The target was the SurA N-terminal domain-containing protein of Staphylococcus aureus.

Target sequence: GAQGSRLPSPDELRRQVLDALIDEKVQLSYARNMGMNVGDAELDSAIENIAAQNQLSLAELRQRMAVDGLDYDRYRTSLREQILVQRLRE

Starting nanobody, numbered sequentially along the chain: QVQLVETGGGLVQPGGSLRLSCTASGFIFSLNDFTWYRQAPGKQRELVAVIDSDSSRTNYTDSVRGRFTISRDNTKNMVYLQMNSLKPEDTAVYYCNVLPYFSWGQGTQVTVSS

Computed backbone of the complex, before any changes:
Amino acid sequence: GAQGSRLPSPDELRRQVLDALIDEKVQLSYARNMGMNVGDAELDSAIENIAAQNQLSLAELRQRMAVDGLDYDRYRTSLREQILVQRLRE
Amino acid sequence: QVQLVETGGGLVQPGGSLRLSCTASGFIFSLNDFTWYRQAPGKQRELVAVIDSDSSRTNYTDSVRGRFTISRDNTKNMVYLQMNSLKPEDTAVYYCNVLPYFSWGQGTQVTVSS
């Protein structure tokens, strides 16, 4: 496609969106390859902070998730991944 | 910080439909799971639906399964709840929530009444 000050074509925009999605997964893989990690104690502290913002203890948040049928292990994995990506971007 | 704004609530007759929207803003949208919760007067908040970040997997509480559909559009930072065949027991404030941060919107009122 032509270059200059023109807006991206629909195909160019589609590729940019796909690249952004790939970039997040690549960023996560890169962080792990560099030896970045979030240990269980650090993760528990982050969960405690999230729980406190919701007026809950960590144990209460975990119990609420169980009642709702939300998988706590998936939750922990998601939070760990987001902390890693956030650190890499800093 | 993730910020959530729910819209689309209103008064509807039994059997009717509504589509709720949740506008999300923040830096990590494509990695987040989203949920809809509801809270009827005098009751605790209950999970209604969940949608996964990367596979578009969905799940629903039994009372809405087959009637409600959760969906998302990551390019617009929008999450939706299509509610069909509404019943009086669906009357509640509906909240969008983002995981893993458990961040909540202000809620939107849905009232199903003849």
């Amino acid at each position: 496609g032509a270059q200059g000050s023109r807006l991206p074509s629909p195909d160019e925009l589609r590729r940019q969106v796909l690249d952004a999605l790939i970039d997040e997964k690549v960023q996560l893989s890169y962080a792990r390859n560099m030896g970045m990690n979030v240990g269980d104690a650090e993760l528990d502290s982050a969960i405690e902070n999230i729980a406190a913002q919701n007026q809950l203890s960590l144990a209460e948040l975990r119990q609420r998730m169980a009642v709702d049928g939300l998988d706590y292990d998936r939750y922990r994995t998601s939070l760990r991944e987001q902390i890693l990506v956030q650190r890499l971007r800093e | 910080q993730v910020q959530l704004v729910e819209t689309g609530g209103g008064l509807v007759q039994p059997g009717g439909s509504l589509r709720l929207s949740c506008t999300a803003s923040g830096f990590i949208f494509s990695l987040n799971d989203f949920t809809w919760y509801r809270q009827a007067p005098g009751k605790q908040r209950e999970l209604v639906a969940v949608i996964d970040s990367d596979s578009s997997r969905t799940n629903y509480t039994d009372s809405v399964r087959g009637r409600f559909t959760i969906s998302r559009d990551n390019t617009k930072n929008m999450v939706y709840l299509q509610m069909n065949s509404l019943k009086p027991e669906d009357t509640a404030v509906y909240y969008c929530n983002v995981l893993p941060y458990f961040s909540w919107g202000q809620g939107t009122q849905v009232t199903v009444s003849s």

Every structure and every effect on binding described here came from computation, not from experiment.

## Variant 1: S30P

The CDR1 edit S30P was predicted to be neutral and was not kept. The binder's serine had hydrogen-bonded to target E24, whereas proline, which has no hydroxyl, packed against it. That hydrogen bond therefore seemed replaceable.

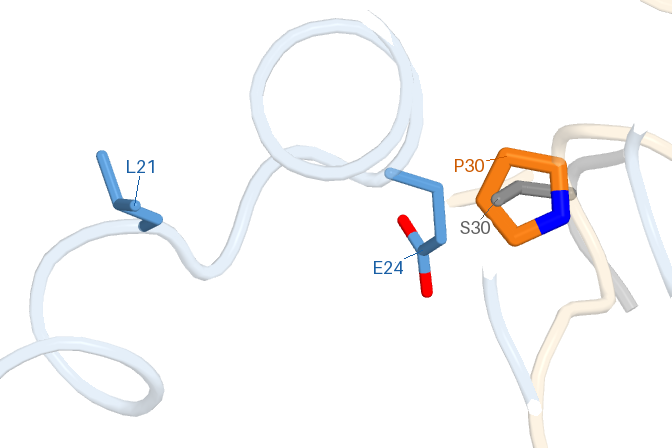
S30P is shown with target L21 and E24, the old side chain in gray, the new one in orange and target residues in blue. Throughout, dashed lines are the polar contacts of just the one model drawn; the description keeps to bonds found in a majority of the models.

## Variant 2: F27R and N32Y

With F27R and N32Y in CDR1, predicted binding was weaker. Binder F27 had made no lasting contact, while arginine lay against target R89, bringing like charges together. Tyrosine at 32 replaced a hydrogen bond to target Q82 with packing. Either change could have been costly, and both were dropped.

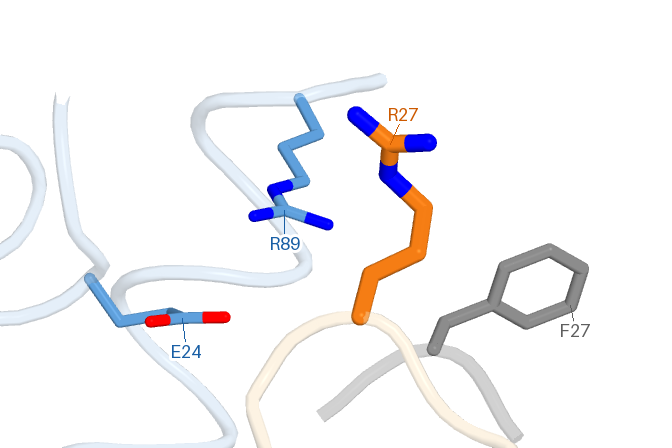
F27R is shown with target E24 and R89.

## Variant 3: Y101W

The calculation favored Y101W, which became the running best. This CDR3 tyrosine had packed against and hydrogen-bonded to target Q82. Tryptophan gave up the bond but kept the packing and also reached target I50 and L79. Covering these nonpolar helix residues with a larger ring probably outweighed both that loss and the lapse of binder L99's contact with target L70.

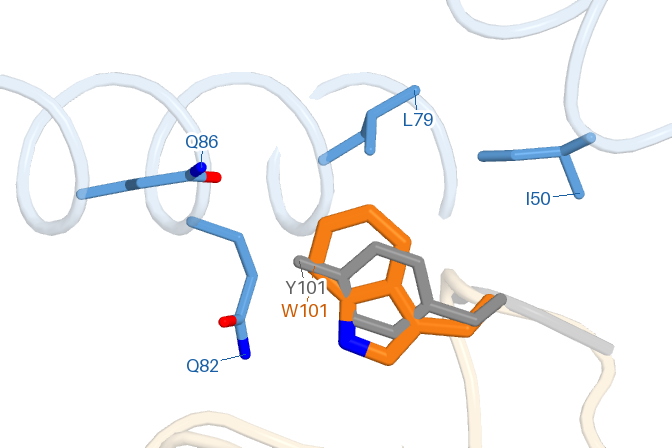
Y101W is shown with target I50, L79, Q82 and Q86.

## Variant 4: L99V

L99V was predicted to be deleterious and was discarded. Leucine had only grazed target L70 and Y75, and valine did little more, also brushing M65. Nearby, however, binder P100 lost its packing on target Q82, and binder F102 on target I50 and Y75. The shorter, β-branched residue may have unsettled CDR3, a cost that new CDR1 contacts apparently did not repay.

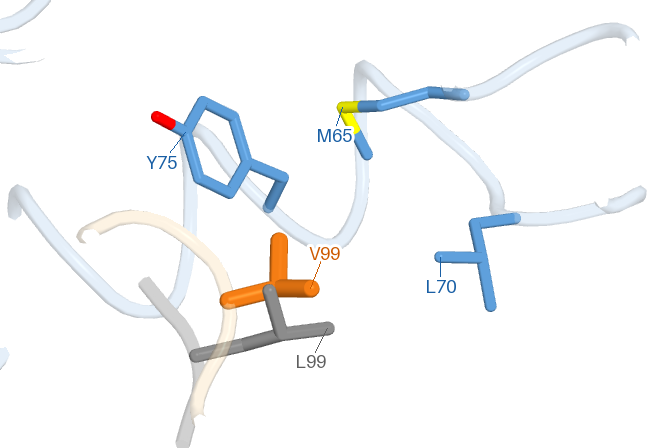
L99V is shown with target M65, L70 and Y75.

## Variant 5: S30P

Repeated alongside W101, S30P left predicted binding essentially unchanged. Packing again replaced the hydrogen bond to target E24. Elsewhere, binder W101 gained a hydrogen bond to target Q82, while binder R57 approached the like charge of target R74. The running best kept its serine.

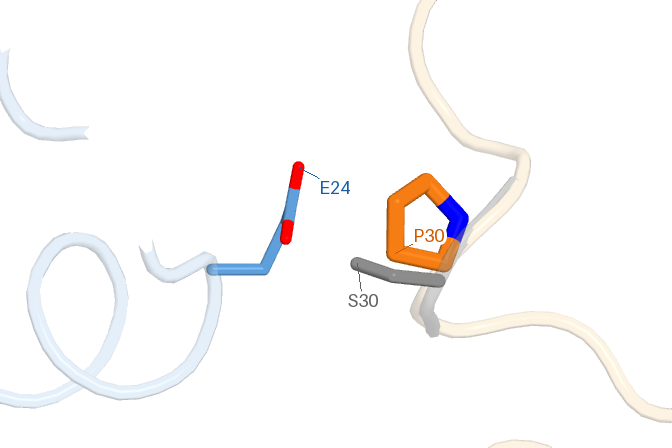
S30P is shown with target E24.

## Variant 6: D54V and F102E

The pair D54V and F102E was strongly disfavored by the calculation, which could no longer place the binder reliably. Binder D54 had had no stable contact, but F102 had rested against target I50, L61, M65 and Y75, with its backbone bonded to target N54. A carboxylate suits such a nonpolar patch poorly, making F102E the likelier cause, although the edits were not separated. Neither was kept.

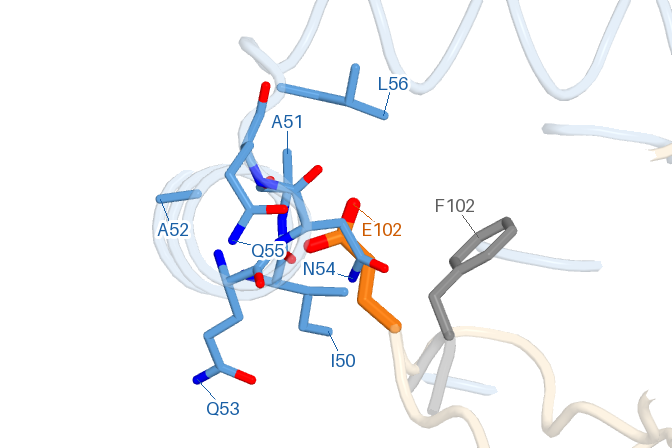
F102E is shown with target I50, N54 and L56, the variant laid onto the earlier design's pose.

## Variant 7: N32E

Predicted binding was weaker with N32E, which was rejected. Glutamate preserved asparagine's hydrogen bond to target Q82, and binder I28 gained contacts with the same residue. In CDR3, though, P100 lost its packing on target Q82, and F102 on target M65 and Y75. Keeping the bond was not enough, perhaps because a charged group fitted this site less well.

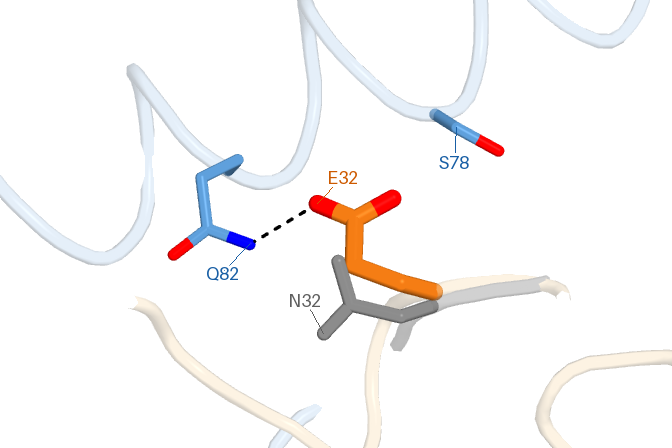
N32E is shown with target S78 and Q82.

## Variant 8: L31E

L31E was disfavored by the calculation and was not carried forward. The binder's leucine had packed against target E24. Glutamate did too, but placed one negative charge beside another, and neighboring S30 lost its hydrogen bond to E24. Repulsion was the most plausible explanation.

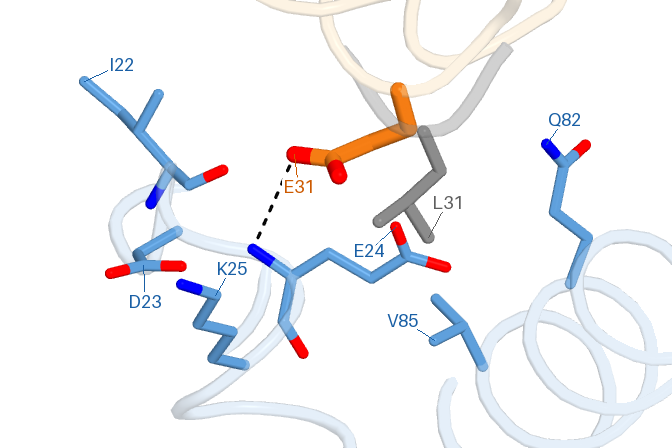
L31E is shown with target D23, E24, K25 and Q82.

## Variant 9: N32D

N32D made predicted binding much weaker and was discarded. Aspartate still hydrogen-bonded to target Q82, so the contacts did not explain the size of the drop. Because it is shaped almost like asparagine, the result hinted that the neutral amide mattered, either for donating hydrogen bonds or for being cheaper to shield from water.

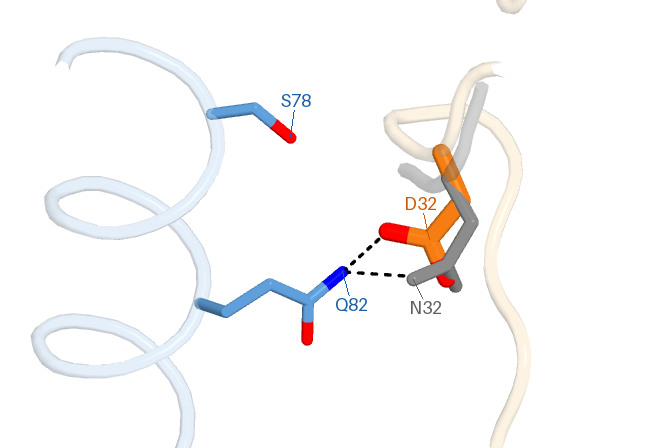
N32D is shown with target S78 and Q82.

## Variant 10: D52Y and F102Y

Together, D52Y and F102Y were predicted to be beneficial, giving a new running best. In CDR2, tyrosine replaced aspartate's salt bridge to target R74 with packing, and aromatic rings lie well against arginine. Binder S53 gained a hydrogen bond to R74 and binder D54 a salt bridge, although binder R57 brought a like charge nearby.

In CDR3, Y102 kept the backbone bond to target N54 and packed against N54 and L61, but no longer against I50, M65 or Y75. Binder W101 also lost target I50. The richer network around R74 may have driven the gain, but neither edit was tested alone.

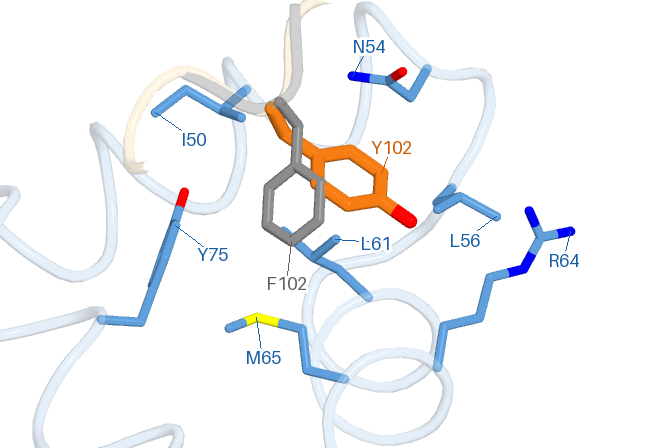
F102Y is shown with target I50, N54, L61, M65 and Y75.

## Variant 11: L99N and W101F

Combining L99N with W101F gave far weaker predicted binding, and both were dropped. Asparagine still rested on target Y75, as leucine had. Phenylalanine lost tryptophan's packing on target L79 and Q82, merely skimming I50 and N54. The binder's P100 and Y102 lost packing too, suggesting that the smaller ring, the polar residue at 99, or both had loosened CDR3.

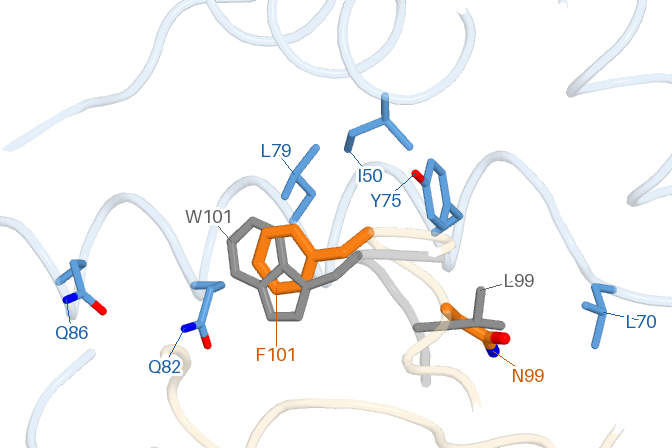
W101F and L99N are shown with target I50, Y75, L79 and Q82.

## Variant 12: L99Q and Y102F

The calculation disfavored L99Q with Y102F, leaving the running best in place. Glutamine still packed against target Y75, and phenylalanine reproduced tyrosine's contacts with target N54 and L61. The contacts thus offered no explanation, although every variant that replaced binder L99 had fared worse.

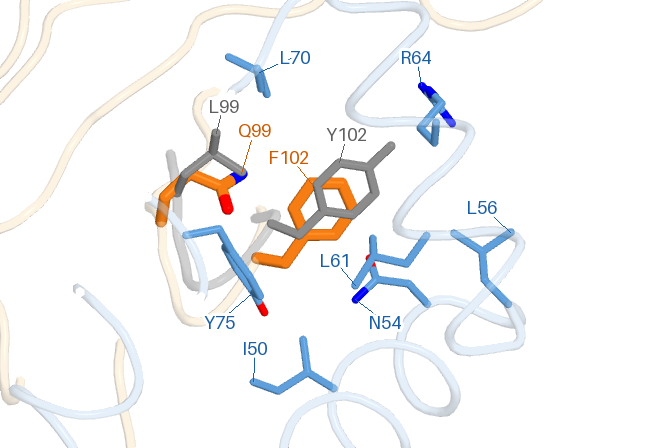
Y102F and L99Q are shown with target N54, L61, L70 and Y75.

## Variant 13: S30A and Y52N

S30A with Y52N was predicted to be highly deleterious and was rejected. The binder shifted on the target, alanine lost serine's bond to target E24, and asparagine lost tyrosine's packing on target R74. Binder S53 and D54 also let go of R74. Since position 30 had tolerated proline, removal of the ring at 52 was the more probable cause.

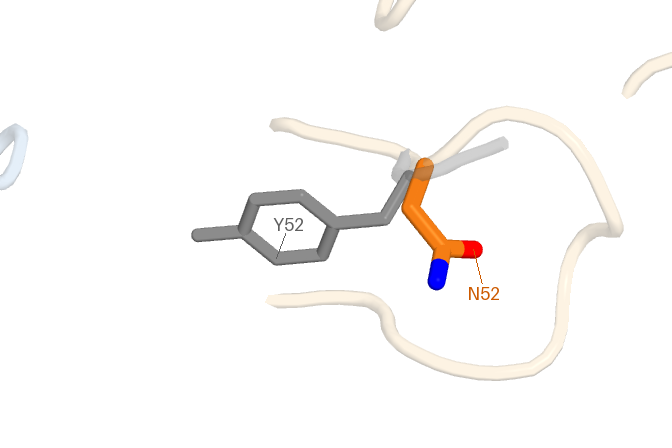
Y52N is shown with the old binder laid onto the new pose, no target residue being close enough to draw.

## Variant 14: I28T

I28T made little difference to predicted binding and was not adopted. The binder's isoleucine had packed against target E24 and V85, while the smaller, more polar threonine reached only E24. Its contact with V85 apparently contributed little.

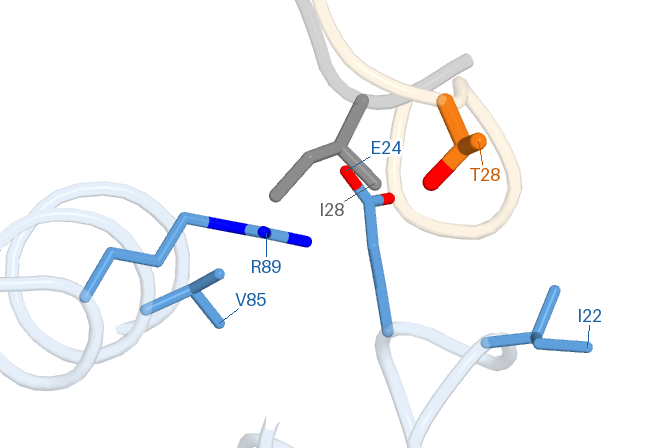
I28T is shown with target E24 and V85.

## Variant 15: F27D and L31S

Predicted binding was stronger with F27D and L31S, and both entered the running best. Aspartate at 27 only brushed target Q86, where phenylalanine had had no lasting contact. At 31, leucine had simply packed against target E24, whereas serine bonded to it through backbone and side chain and also hydrogen-bonded to target Q82.

Binder F29 now packed against target E24, Q82 and V85, while binder I28 left V85. A small hydrogen-bond donor suits a neighboring carboxylate, but the gain could have come from either edit or from this rearrangement of CDR1.

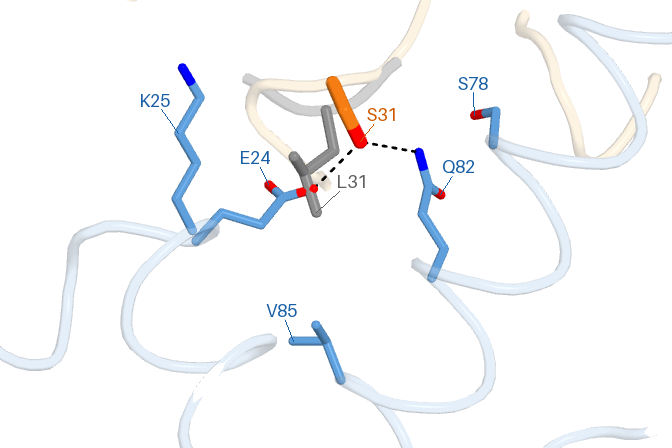
L31S is shown with target E24, S78, Q82 and V85.

## Variant 16: D27S and P100K

D27S with P100K sharply weakened predicted binding, so neither was retained. Serine lost aspartate's faint contact with target Q86. Lysine kept proline's backbone bond to target Y75 and added a bond to Q82, but stopped packing against Y75. Binder L99 also left Y75, and binder N32 lost its bond to Q82. Replacing a rigid ring with a flexible, charged chain plausibly disturbed the interface, though D27S may have contributed.

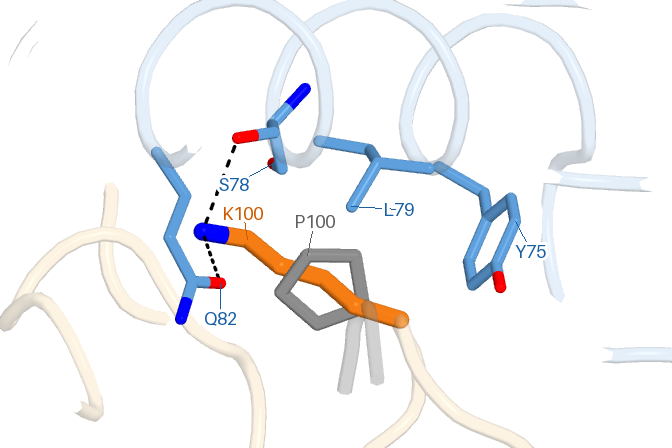
P100K is shown with target Y75, S78, L79 and Q82.

## Variant 17: F29R and S30G

The calculation was indifferent to F29R with S30G, and the running best stood. Arginine kept phenylalanine's packing on target E24, Q82 and V85, but lost that on Q86 and R89 and lay near R89's like charge. Glycine gave up serine's bonds to E24. A new hydrogen bond from binder D27 to target Q86 may have offset these losses.

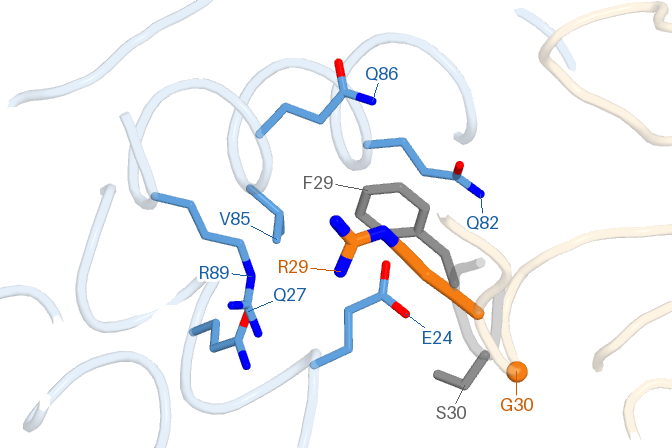
F29R and S30G are shown with target E24, Q82, V85, Q86 and R89.

## Variant 18: S30A and V50T

S30A with V50T was predicted to be neutral and was not kept. Alanine retained the backbone bond to target E24 and exchanged the side-chain bond for packing on target A20 and L21. Threonine only grazed target L70, which valine had packed against, but binder L99 picked up that contact. Alanine's tolerance here further implicated Y52N in variant 13.

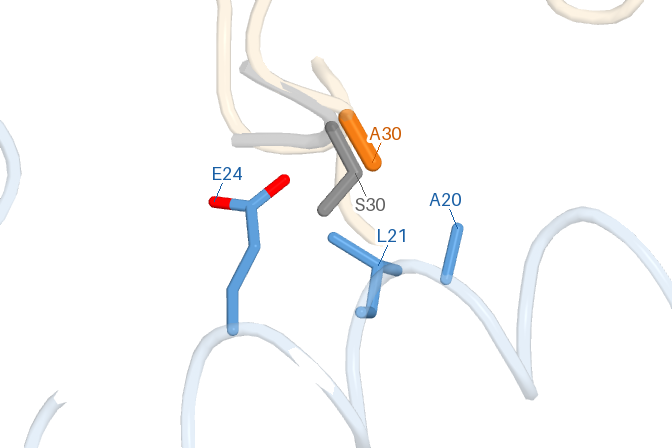
S30A is shown with target A20, L21 and E24, the old binder laid onto the new pose.

## What the target wanted

Variant 15 was the best design overall, carrying F27D, L31S, D52Y, Y101W and F102Y. Its interface was modelled with confidence, and its predicted binding was much stronger than that of the starting nanobody.

Final sequence: QVQLVETGGGLVQPGGSLRLSCTASGDIFSSNDFTWYRQAPGKQRELVAVIYSDSSRTNYTDSVRGRFTISRDNTKNMVYLQMNSLKPEDTAVYYCNVLPWYSWGQGTQVTVSS

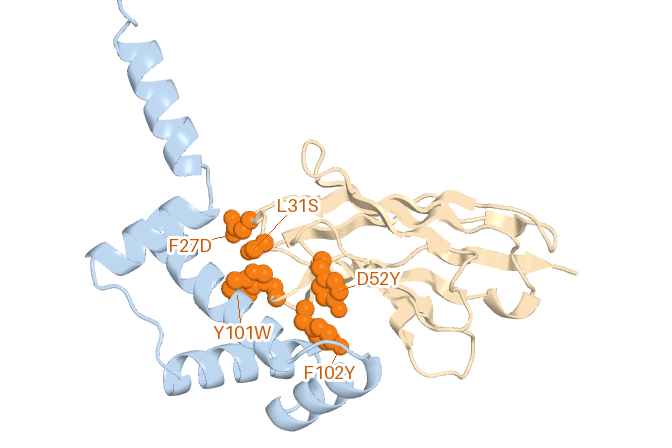
The final complex is shown with the target in pale blue, the binder in pale orange and side chains differing from the start as orange spheres.

In CDR3, the predictions favored leucine at 99 and proline at 100 against target Y75, tryptophan at 101 over target I50 and L79, and an aromatic residue at 102 beside target N54 and L61. In CDR1, they favored serine at 31 between target E24 and Q82, and asparagine at 32 bonding to Q82. Around target R74, they favored tyrosine at 52, supported by binder D33, S53 and D54. Framework Y37 and W104, never varied, bonded to target D68 and N54, respectively.

Binder positions 28 to 30 and 50 tolerated the changes tried. The calculation disfavored acidic residues at 31 and 32 and valine at 99. On the less direct evidence of paired edits, it also argued against charge at 100 or 102, polar residues at 99, smaller side chains at 52 or 101, and arginine at 27 beside target R89.